# Tuning a helical minibinder against a bacterial UPF0235 protein

The target is the bacterial UPF0235 protein EPN42_14105, or possibly one domain of it: MCTSACSRTPPSAPESRSERLLRVHVRPGARAECVSVTDDGGLLVATRARAVDGRANEAVRRLVAQAAGVPLREVLLVHGERSRTKLLQIANLTPQEALANVERNSR

The starting design is a 63-residue minibinder with two helices: PYYYYEYYYNRLYRYEYYEIKRDLERNGIEMTEEEIYRLVRYYVYYAYEELLEEEEEEEEEEQ

In silico complex, binder last:
Amino acid sequence: MCTSACSRTPPSAPESRSERLLRVHVRPGARAECVSVTDDGGLLVATRARAVDGRANEAVRRLVAQAAGVPLREVLLVHGERSRTKLLQIANLTPQEALANVERNSR
Amino acid sequence: PYYYYEYYYNRLYRYEYYEIKRDLERNGIEMTEEEIYRLVRYYVYYAYEELLEEEEEEEEEEQ
Repeated sequence: MCTSACSRTPPSAPESRSERLLRVHVRPGARAECVSVTDDGGLLVATRARAVDGRANEAVRRLVAQAAGVPLREVLLVHGERSRTKLLQIANLTPQEALANVERNSR
Repeated sequence: PYYYYEYYYNRLYRYEYYEIKRDLERNGIEMTEEEIYRLVRYYVYYAYEELLEEEEEEEEEEQ
């Protein structure tokens, strides 16, 4: 009955405001530490920390916080604790803002 | 060999879908199913690149 009044395709606009996950790829055991923005809209984090769990995770949080210009406590590791691909949340920045900060700060 | 990649990918996707949803809930992060779908797809593609690289080294390293 009401089928003709409803859109079959909901708006595709994402709700980015409630999903603030920063996509991070980690390169452990690097000679030099750095953070850079990737072409697919994430971060590449090179860390001297080895792929031993806890240590690399802490190093990644620290490097991301420094690169994005936010306090460490605002950088949360949401997923990927045992993976080189990690999903982080920064409490007061969208992923887009964090990426822009990293690009600006990596001159 | 190629169909193993798709089979493996689909199993990993299902596994990570539930794991990611659990982690989102633990952190109070709300996402639509559409957004979760894109996130899980991204994560599986890159997180298991390591495994694919290992397979590539053994079979297609010269390619």

The starting site centers on the target's strand residues V78, H79, T85 and L87, with R23, D40 and R84 adding charged partners. The binder's first helix meets V78 and H79, while its second rests against T85 and L87 and reaches the charged residues. All structures and binding outcomes here come from computational predictions of the complex, and none is measured.

Each candidate changes residues of the binder, starting from the running best, and replaces that design only by outperforming it.

## 1. I20M/D23S/E50D

The binder's I20 rests on target H79, D23 touches target V78 and hydrogen-bonds to H79, and E50 forms a salt bridge with target R84. The candidate is predicted to bind about as well as the start, which stays the running best.

In a shifted pose, M20 also reaches target L87 and S23 keeps the hydrogen bond, but the shorter D50 loses the salt bridge. Gains and losses may cancel.

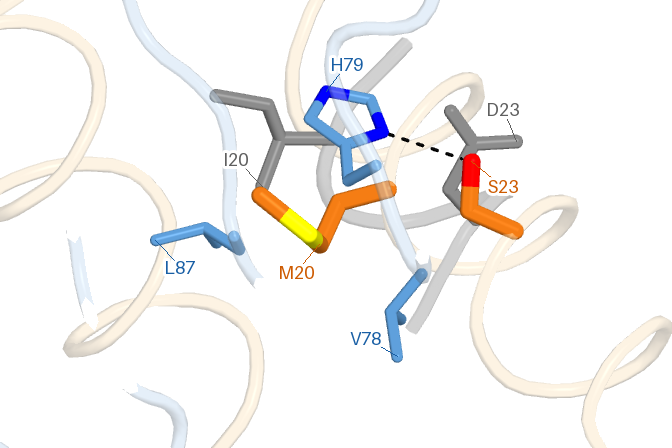
D23S and I20M beside target V78, H79 and L87, with old side chains in gray, new ones in orange and target residues in blue. Each close-up shows one of several predicted models, with close polar atoms joined by dashes; the discussion ignores those that don't recur across predictions.

## 2. E30D/Y43R/A47S

Binder Y43 lies against target H79, G80, T85 and L87 and hydrogen-bonds to S83 and the T85 backbone. The backbone of A47 bonds to target T85, while E30 has no lasting contact.

The modelled interaction gets much weaker, and no reliable pose emerges. Losing Y43 is the likeliest cause, since arginine replaces a well-nestled aromatic ring with a flexible, charged chain.

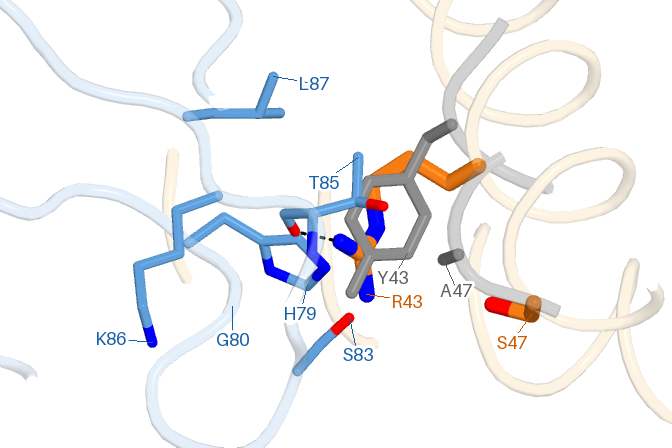
Y43R and A47S near target H79, G80, S83, T85 and L87.

## 3. E16F/N27Q/E34D

On the binder, E16 hydrogen-bonds to target H79, N27 leans on target V78, and E34 has no regular partner. This candidate underperforms in silico by a wide margin.

Its placement is too uncertain to read contacts from. Phenylalanine cannot supply glutamate's hydrogen bond, which makes E16F a suspect, though the other changes may contribute.

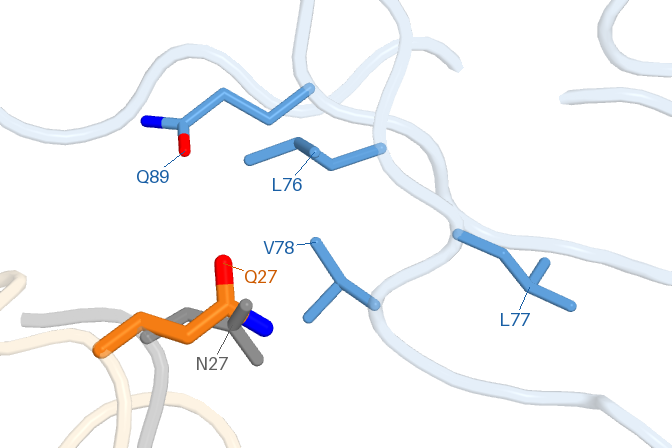
N27Q alongside target L76, L77, V78 and Q89.

## 4. I20M/Y42N

Binder I20 touches target H79, and binder Y42 lies against target R23. The pair is predicted to be helpful, and both changes enter the running best.

The pose adjusts: M20 spans target H79 and L87, N42 hydrogen-bonds to target E19, and binder Y46 settles against target R23 and D40. Methionine's reach and asparagine's compact polar group plausibly suit these spots. I20M brings no net gain in candidate 1, so its companions seem to matter.

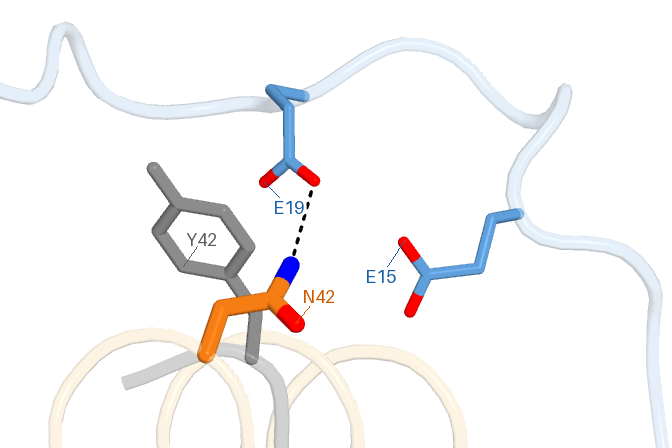
Y42N with target E15 and E19.

## 5. M31D/L39W/R41F

Binder M31 contacts target R20 and L21, L39 sits on target L21 and L87, and R41 has no stable contact. The result is predicted to bind worse.

New contacts do form: D31 pairs with target R20, W39 reaches target S16 and S18, and F41 meets target A13 and P14. But the binder moves, and its Y43 loses target L87 and the T85 backbone bond. The added contacts may come at the expense of more valuable ones.

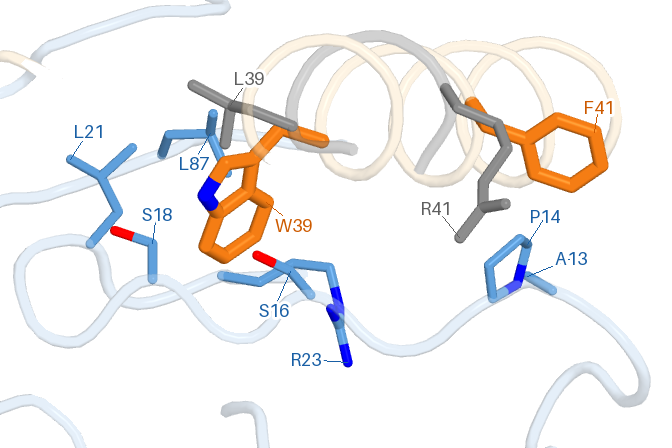
L39W and R41F among target A13, P14, S16, S18, L21 and L87.

## 6. E6S/Y9G/E19D

Neither E6 nor Y9 of the binder consistently touches the target, and its E19 only grazes target H79. With these changes, the modelled interaction gets weaker.

The replacements are no more engaged, but the pose moves and binder L39 loses target L21. Glycine and serine favor helices less than the original residues do, so a less stable first helix is one possible reason.

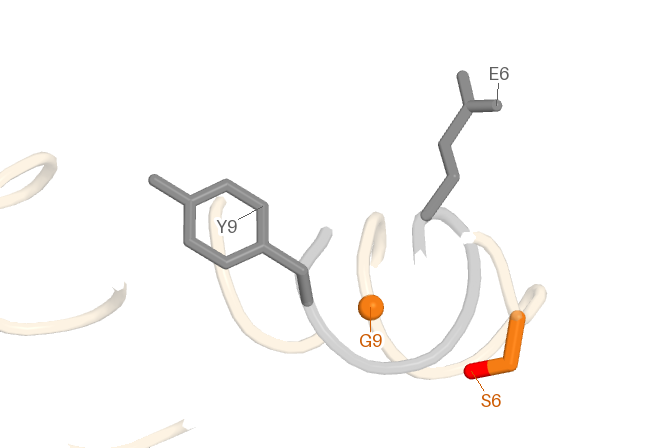
Y9G and E6S, with no target residue close enough to draw.

## 7. Y8M/Y9F/E34R

Binder Y8, Y9 and E34 all lack a persistent target contact. The candidate outperforms the running best in silico, so all three changes carry forward.

The new residues make no persistent contact either. The pose shifts, but the contacts do not explain the gain.

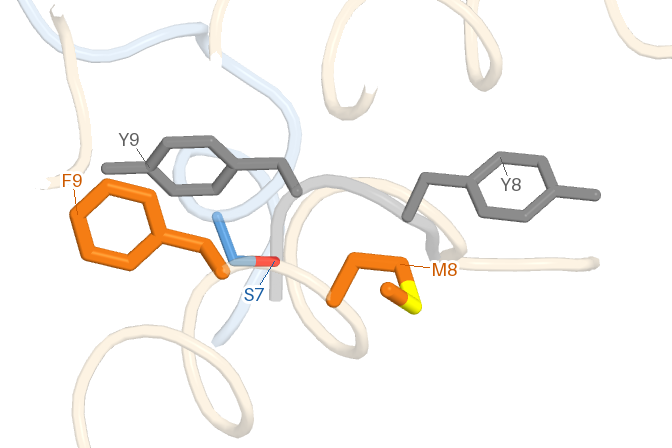
Y9F and Y8M, shown with target S7.

## 8. E16K/N27D

Binder E16 hydrogen-bonds to target H79, while N27 now just brushes target L76, L77 and V78. This design is predicted to bind far more weakly.

No dependable pose is found. As in candidate 3, positions 16 and 27 change together, so their effects cannot be separated, although reversing the charge next to target H79 is a plausible problem.

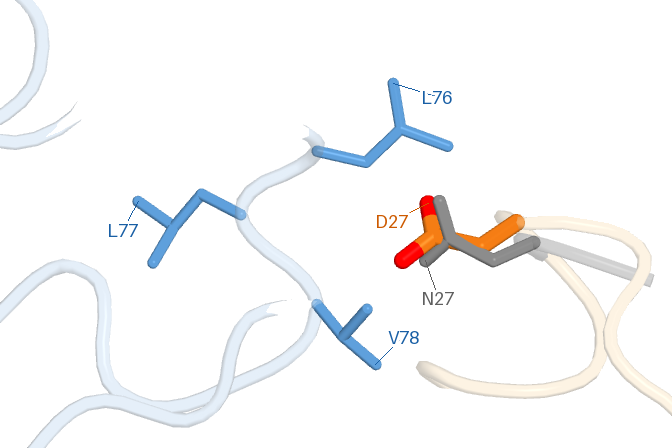
N27D next to target L76, L77 and V78.

## 9. E30P/E49L

Binder E30 bonds to target R20 through its backbone, and E49 has no settled partner. The changes are predicted to be harmless but no real help, and neither is kept.

P30 preserves the backbone bond. L49 finds P10 in the target's N-terminal loop, where binder Y4, Y5 and Y45 also gain contacts, while binder A47 loses target T85. A wider footprint evidently need not improve predicted binding.

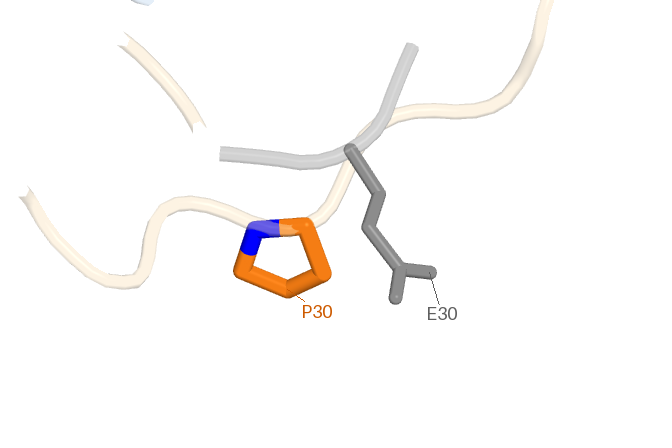
E30P, with no target residue within drawing distance.

## 10. A47V/E49L/E50D

Binder A47 rests on target T85, E49 is unengaged, and E50 only skims target R84. The candidate is predicted to bind more tightly and becomes the running best.

D50 hydrogen-bonds to target H25 and to the side chain and backbone of T85. V47 makes only glancing contact, and L49 meets target P10. The same loop contacts appear in candidate 9 without benefit, which points toward the short aspartate fitting this polar spot. E50D makes no such bonds in candidate 1, so it probably depends on V47 or the intervening changes.

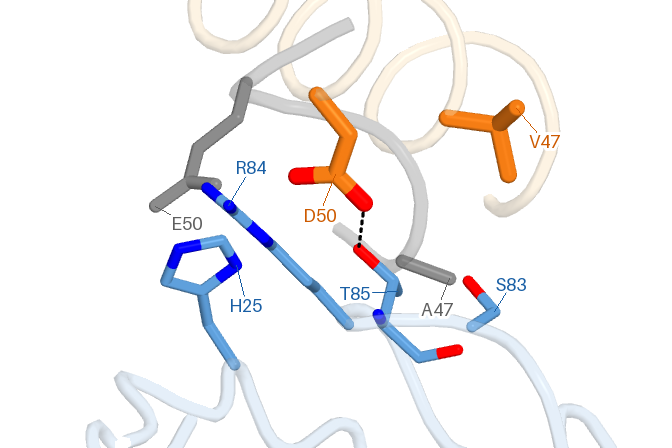
E50D and A47V beside target H25, S83, R84 and T85.

## 11. D23G/E30L/E55R

Binder D23 hydrogen-bonds to target H79, the E30 backbone bonds to target R20, and E55 forms a salt bridge with target R8. Together the changes are predicted to be very harmful.

L30 keeps the backbone bond, but G23 loses target H79 and R55 disengages, while binder N27 and I29 slip off target V78. Removing a hydrogen-bonding side chain and putting positive charge near an arginine probably both cost something.

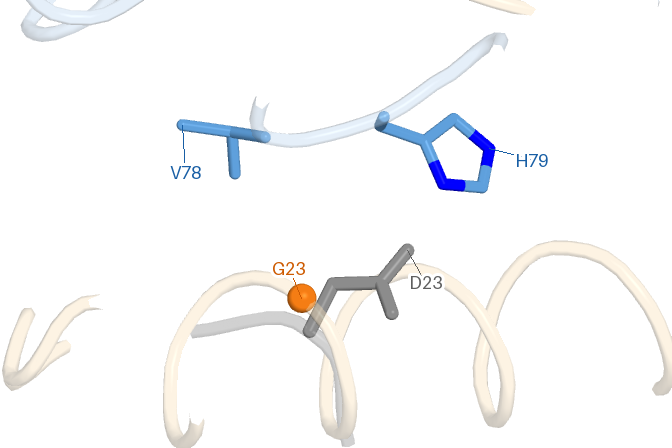
D23G with target V78 and H79.

## 12. L24I/Y45T/L52T

Binder Y45 lies along the target loop from P10 to P14, hydrogen-bonding to the backbone of P11 and A13. L24 lightly touches target L21 and V78, as L52 does target R8. The modelled interaction becomes much weaker.

T45 and T52 hold no contact, and binder Y4 and Y48 lose interactions with target R8. Threonine is probably too small to replace a broad ring against this proline-rich stretch.

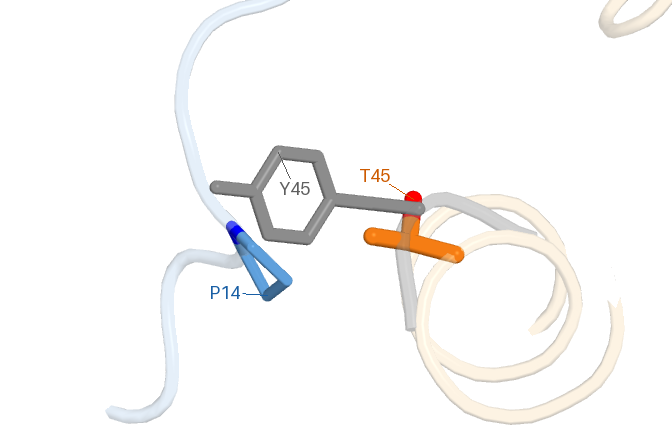
Y45T near target P14.

## 13. Y45T/L49W/L52W

All three binder positions face the same target loop: Y45 along P10 to P14, L49 on P10, and L52 at the edge of R8. The candidate is predicted to bind far worse.

W49 still touches target P10, but T45 and W52 are unengaged, and the shifted pose costs binder Y4 and Y5 loop contacts. Large rings nearby apparently cannot make up for the one removed at position 45.

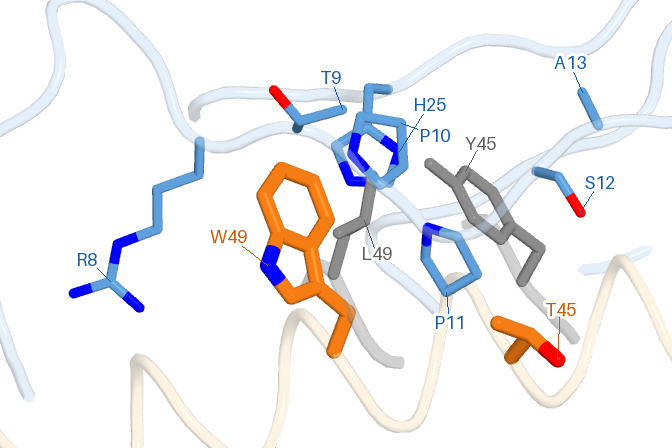
Y45T and L49W with target R8 through A13 and H25.

## 14. Y2F/E16Y/D50R

Binder Y2 grazes target S7, E16 bonds to target H79, and D50 bonds to target H25 and T85. In silico, this combination underperforms severely.

It has no trustworthy pose. Two acidic hydrogen-bond partners give way to much bulkier residues, and either loss could be responsible.

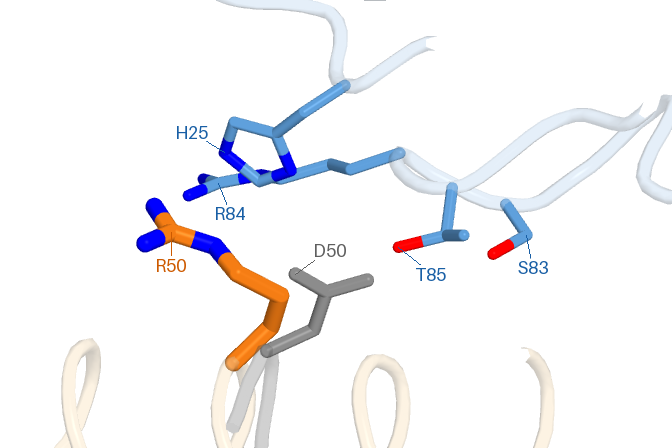
D50R alongside target H25, S83, R84 and T85.

## 15. Y45H/Y46F/V47A

Binder Y45 lines the target loop, Y46 touches target P14, R23, D40 and T85 and hydrogen-bonds to D40, and V47 brushes target S83 and T85. Predicted binding is much weaker.

H45 lets go of the loop. F46 keeps most of its packing but has no hydroxyl for target D40, and A47 remains marginal. The two tyrosine replacements are therefore the likelier causes.

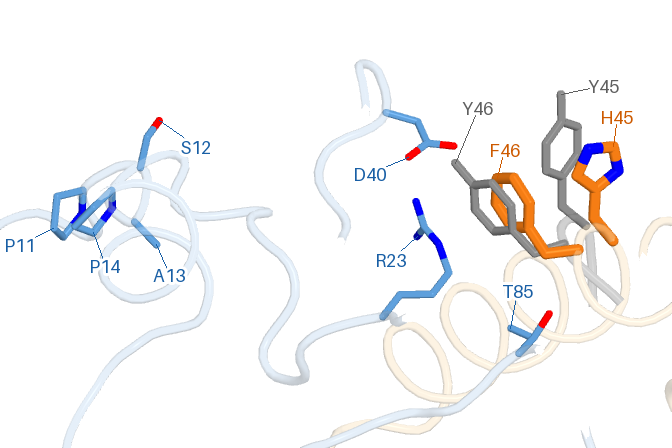
Y46F and Y45H among target P11 through P14, R23, D40 and T85.

## 16. E19R/Y37E/Y48L

Binder Y48 lies against target R8 and P10 and bonds to the R8 backbone. Binder E19 scarcely reaches target H79, and Y37 has no regular contact. The candidate is predicted to bind more weakly.

Positions 19 and 37 stay peripheral, while L48 loses the tyrosine's contacts. This suggests that a ring and hydroxyl help hold the target loop here too.

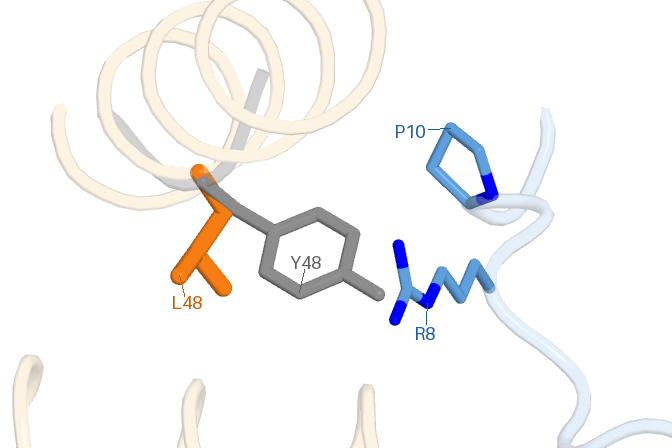
Y48L beside target R8 and P10.

## 17. E35Y/E55Q

Binder E35 and E55 form salt bridges with target R20 and R8, respectively. Replacing them is predicted to be harmful.

Y35 touches target S18 instead, Q55 finds no partner, and binder M31 and L39 lose target L21. Negative charge seems useful opposite these arginines, though neither bridge is tested alone.

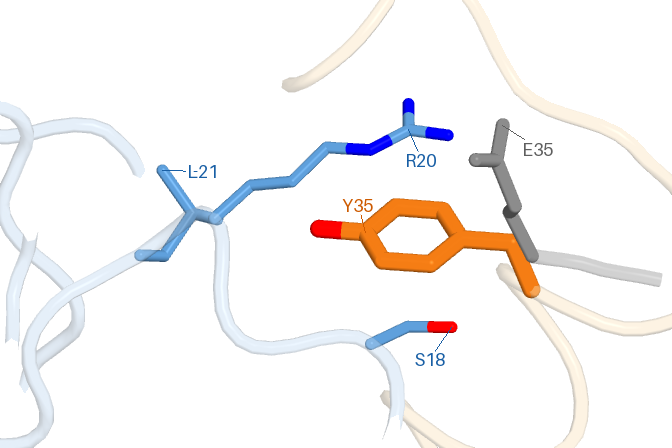
E35Y with target S18, R20 and L21.

## 18. Y4L/Y45F

Binder Y4 rests on target C6 and R8, and Y45 both covers and hydrogen-bonds to the loop beyond them. The candidate underperforms the running best in silico.

L4 loses contact, while F45 keeps only target A13 and P14, without hydrogen bonds. The setback is smaller than in candidates with threonine or histidine here, hinting that ring and hydroxyl each contribute, although the accompanying changes differ.

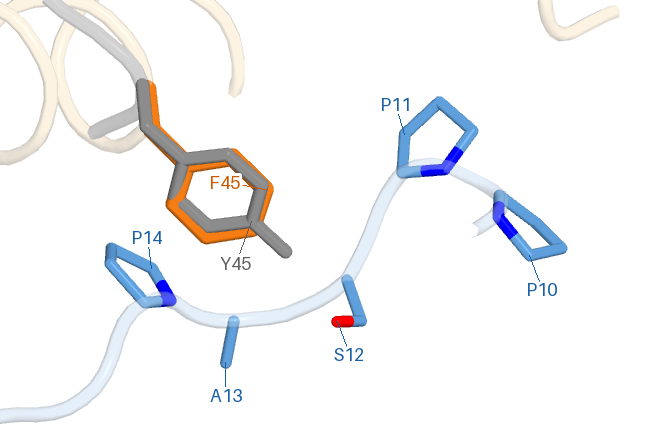
Y45F along target P10 through P14.

## 19. Y4I/E19D/I29L

Binder Y4 contacts target C6 and R8, binder E19 skims target H79, and I29 sits against target V78 and Q89. The modelled interaction gets far weaker.

I4 disengages, and L29 trades target V78 for L21. Binder Y5 also loses the target's prolines, and E35 loses its bridge to target R20. The changes may loosen two separate parts of the interface at once.

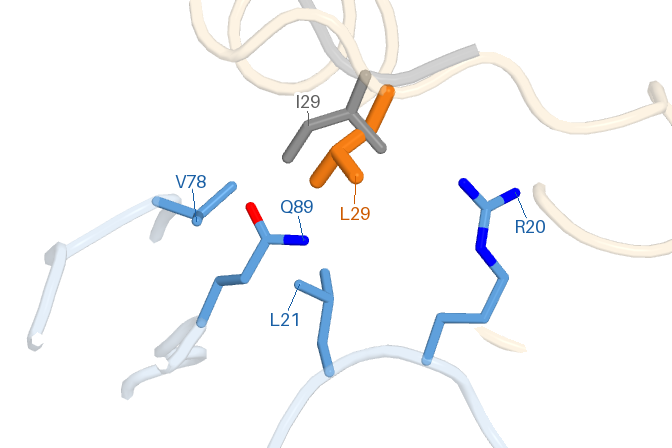
I29L among target R20, L21, V78 and Q89.

## The overall best design

Candidate 10 is the overall best and is predicted to bind far better than the start. It carries Y8M/Y9F/I20M/E34R/Y42N/A47V/E49L/E50D, and its interface is modelled with confidence.

Its sequence is: PYYYYEYMFNRLYRYEYYEMKRDLERNGIEMTEREIYRLVRNYVYYVYLDLLEEEEEEEEEEQ

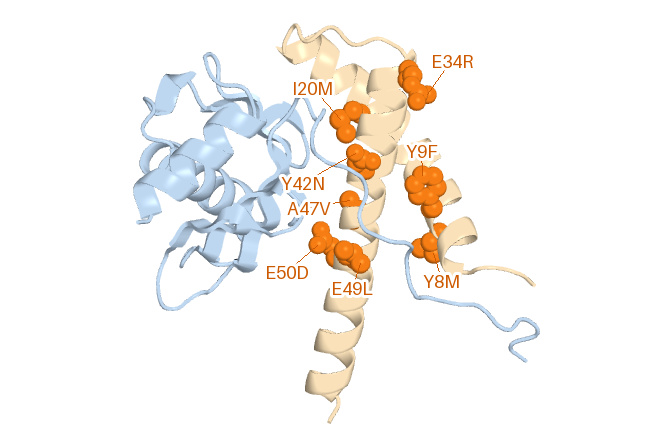
The whole final complex, with the target in pale blue, the binder in pale orange and side chains that differ from the start as orange spheres.

## What this target wants from a binder

Because changes always come in groups, preferences at single positions are inferences. The predictions favor tyrosines along the binder's second helix, where they both pack and hydrogen-bond: Y43 on the target's strands, Y46 at target R23 and D40, and Y45 and Y48 on the target's proline-rich N-terminal loop. Binder Y4, Y5 and L49 also line that loop.

Around these, the predictions favor medium-sized hydrophobic residues at binder positions 20, 29, 31 and 39, covering target L21, V78 and L87, and a small polar residue at 42, facing target E19. Acidic side chains suit the target's histidines and arginines: binder E16 and D23 at target H79, D50 at target H25 and T85, E35 at target R20, and E55 at target R8. Binder E54 and E57 also pair with target R84, though no candidate changes them.

The predictions disfavor replacing the tyrosines at 4, 43, 45, 46 and 48, neutralizing or reversing several paired acids together, and putting glycine in the first helix. They also argue against adding bulk that wins new contacts while displacing binder Y43.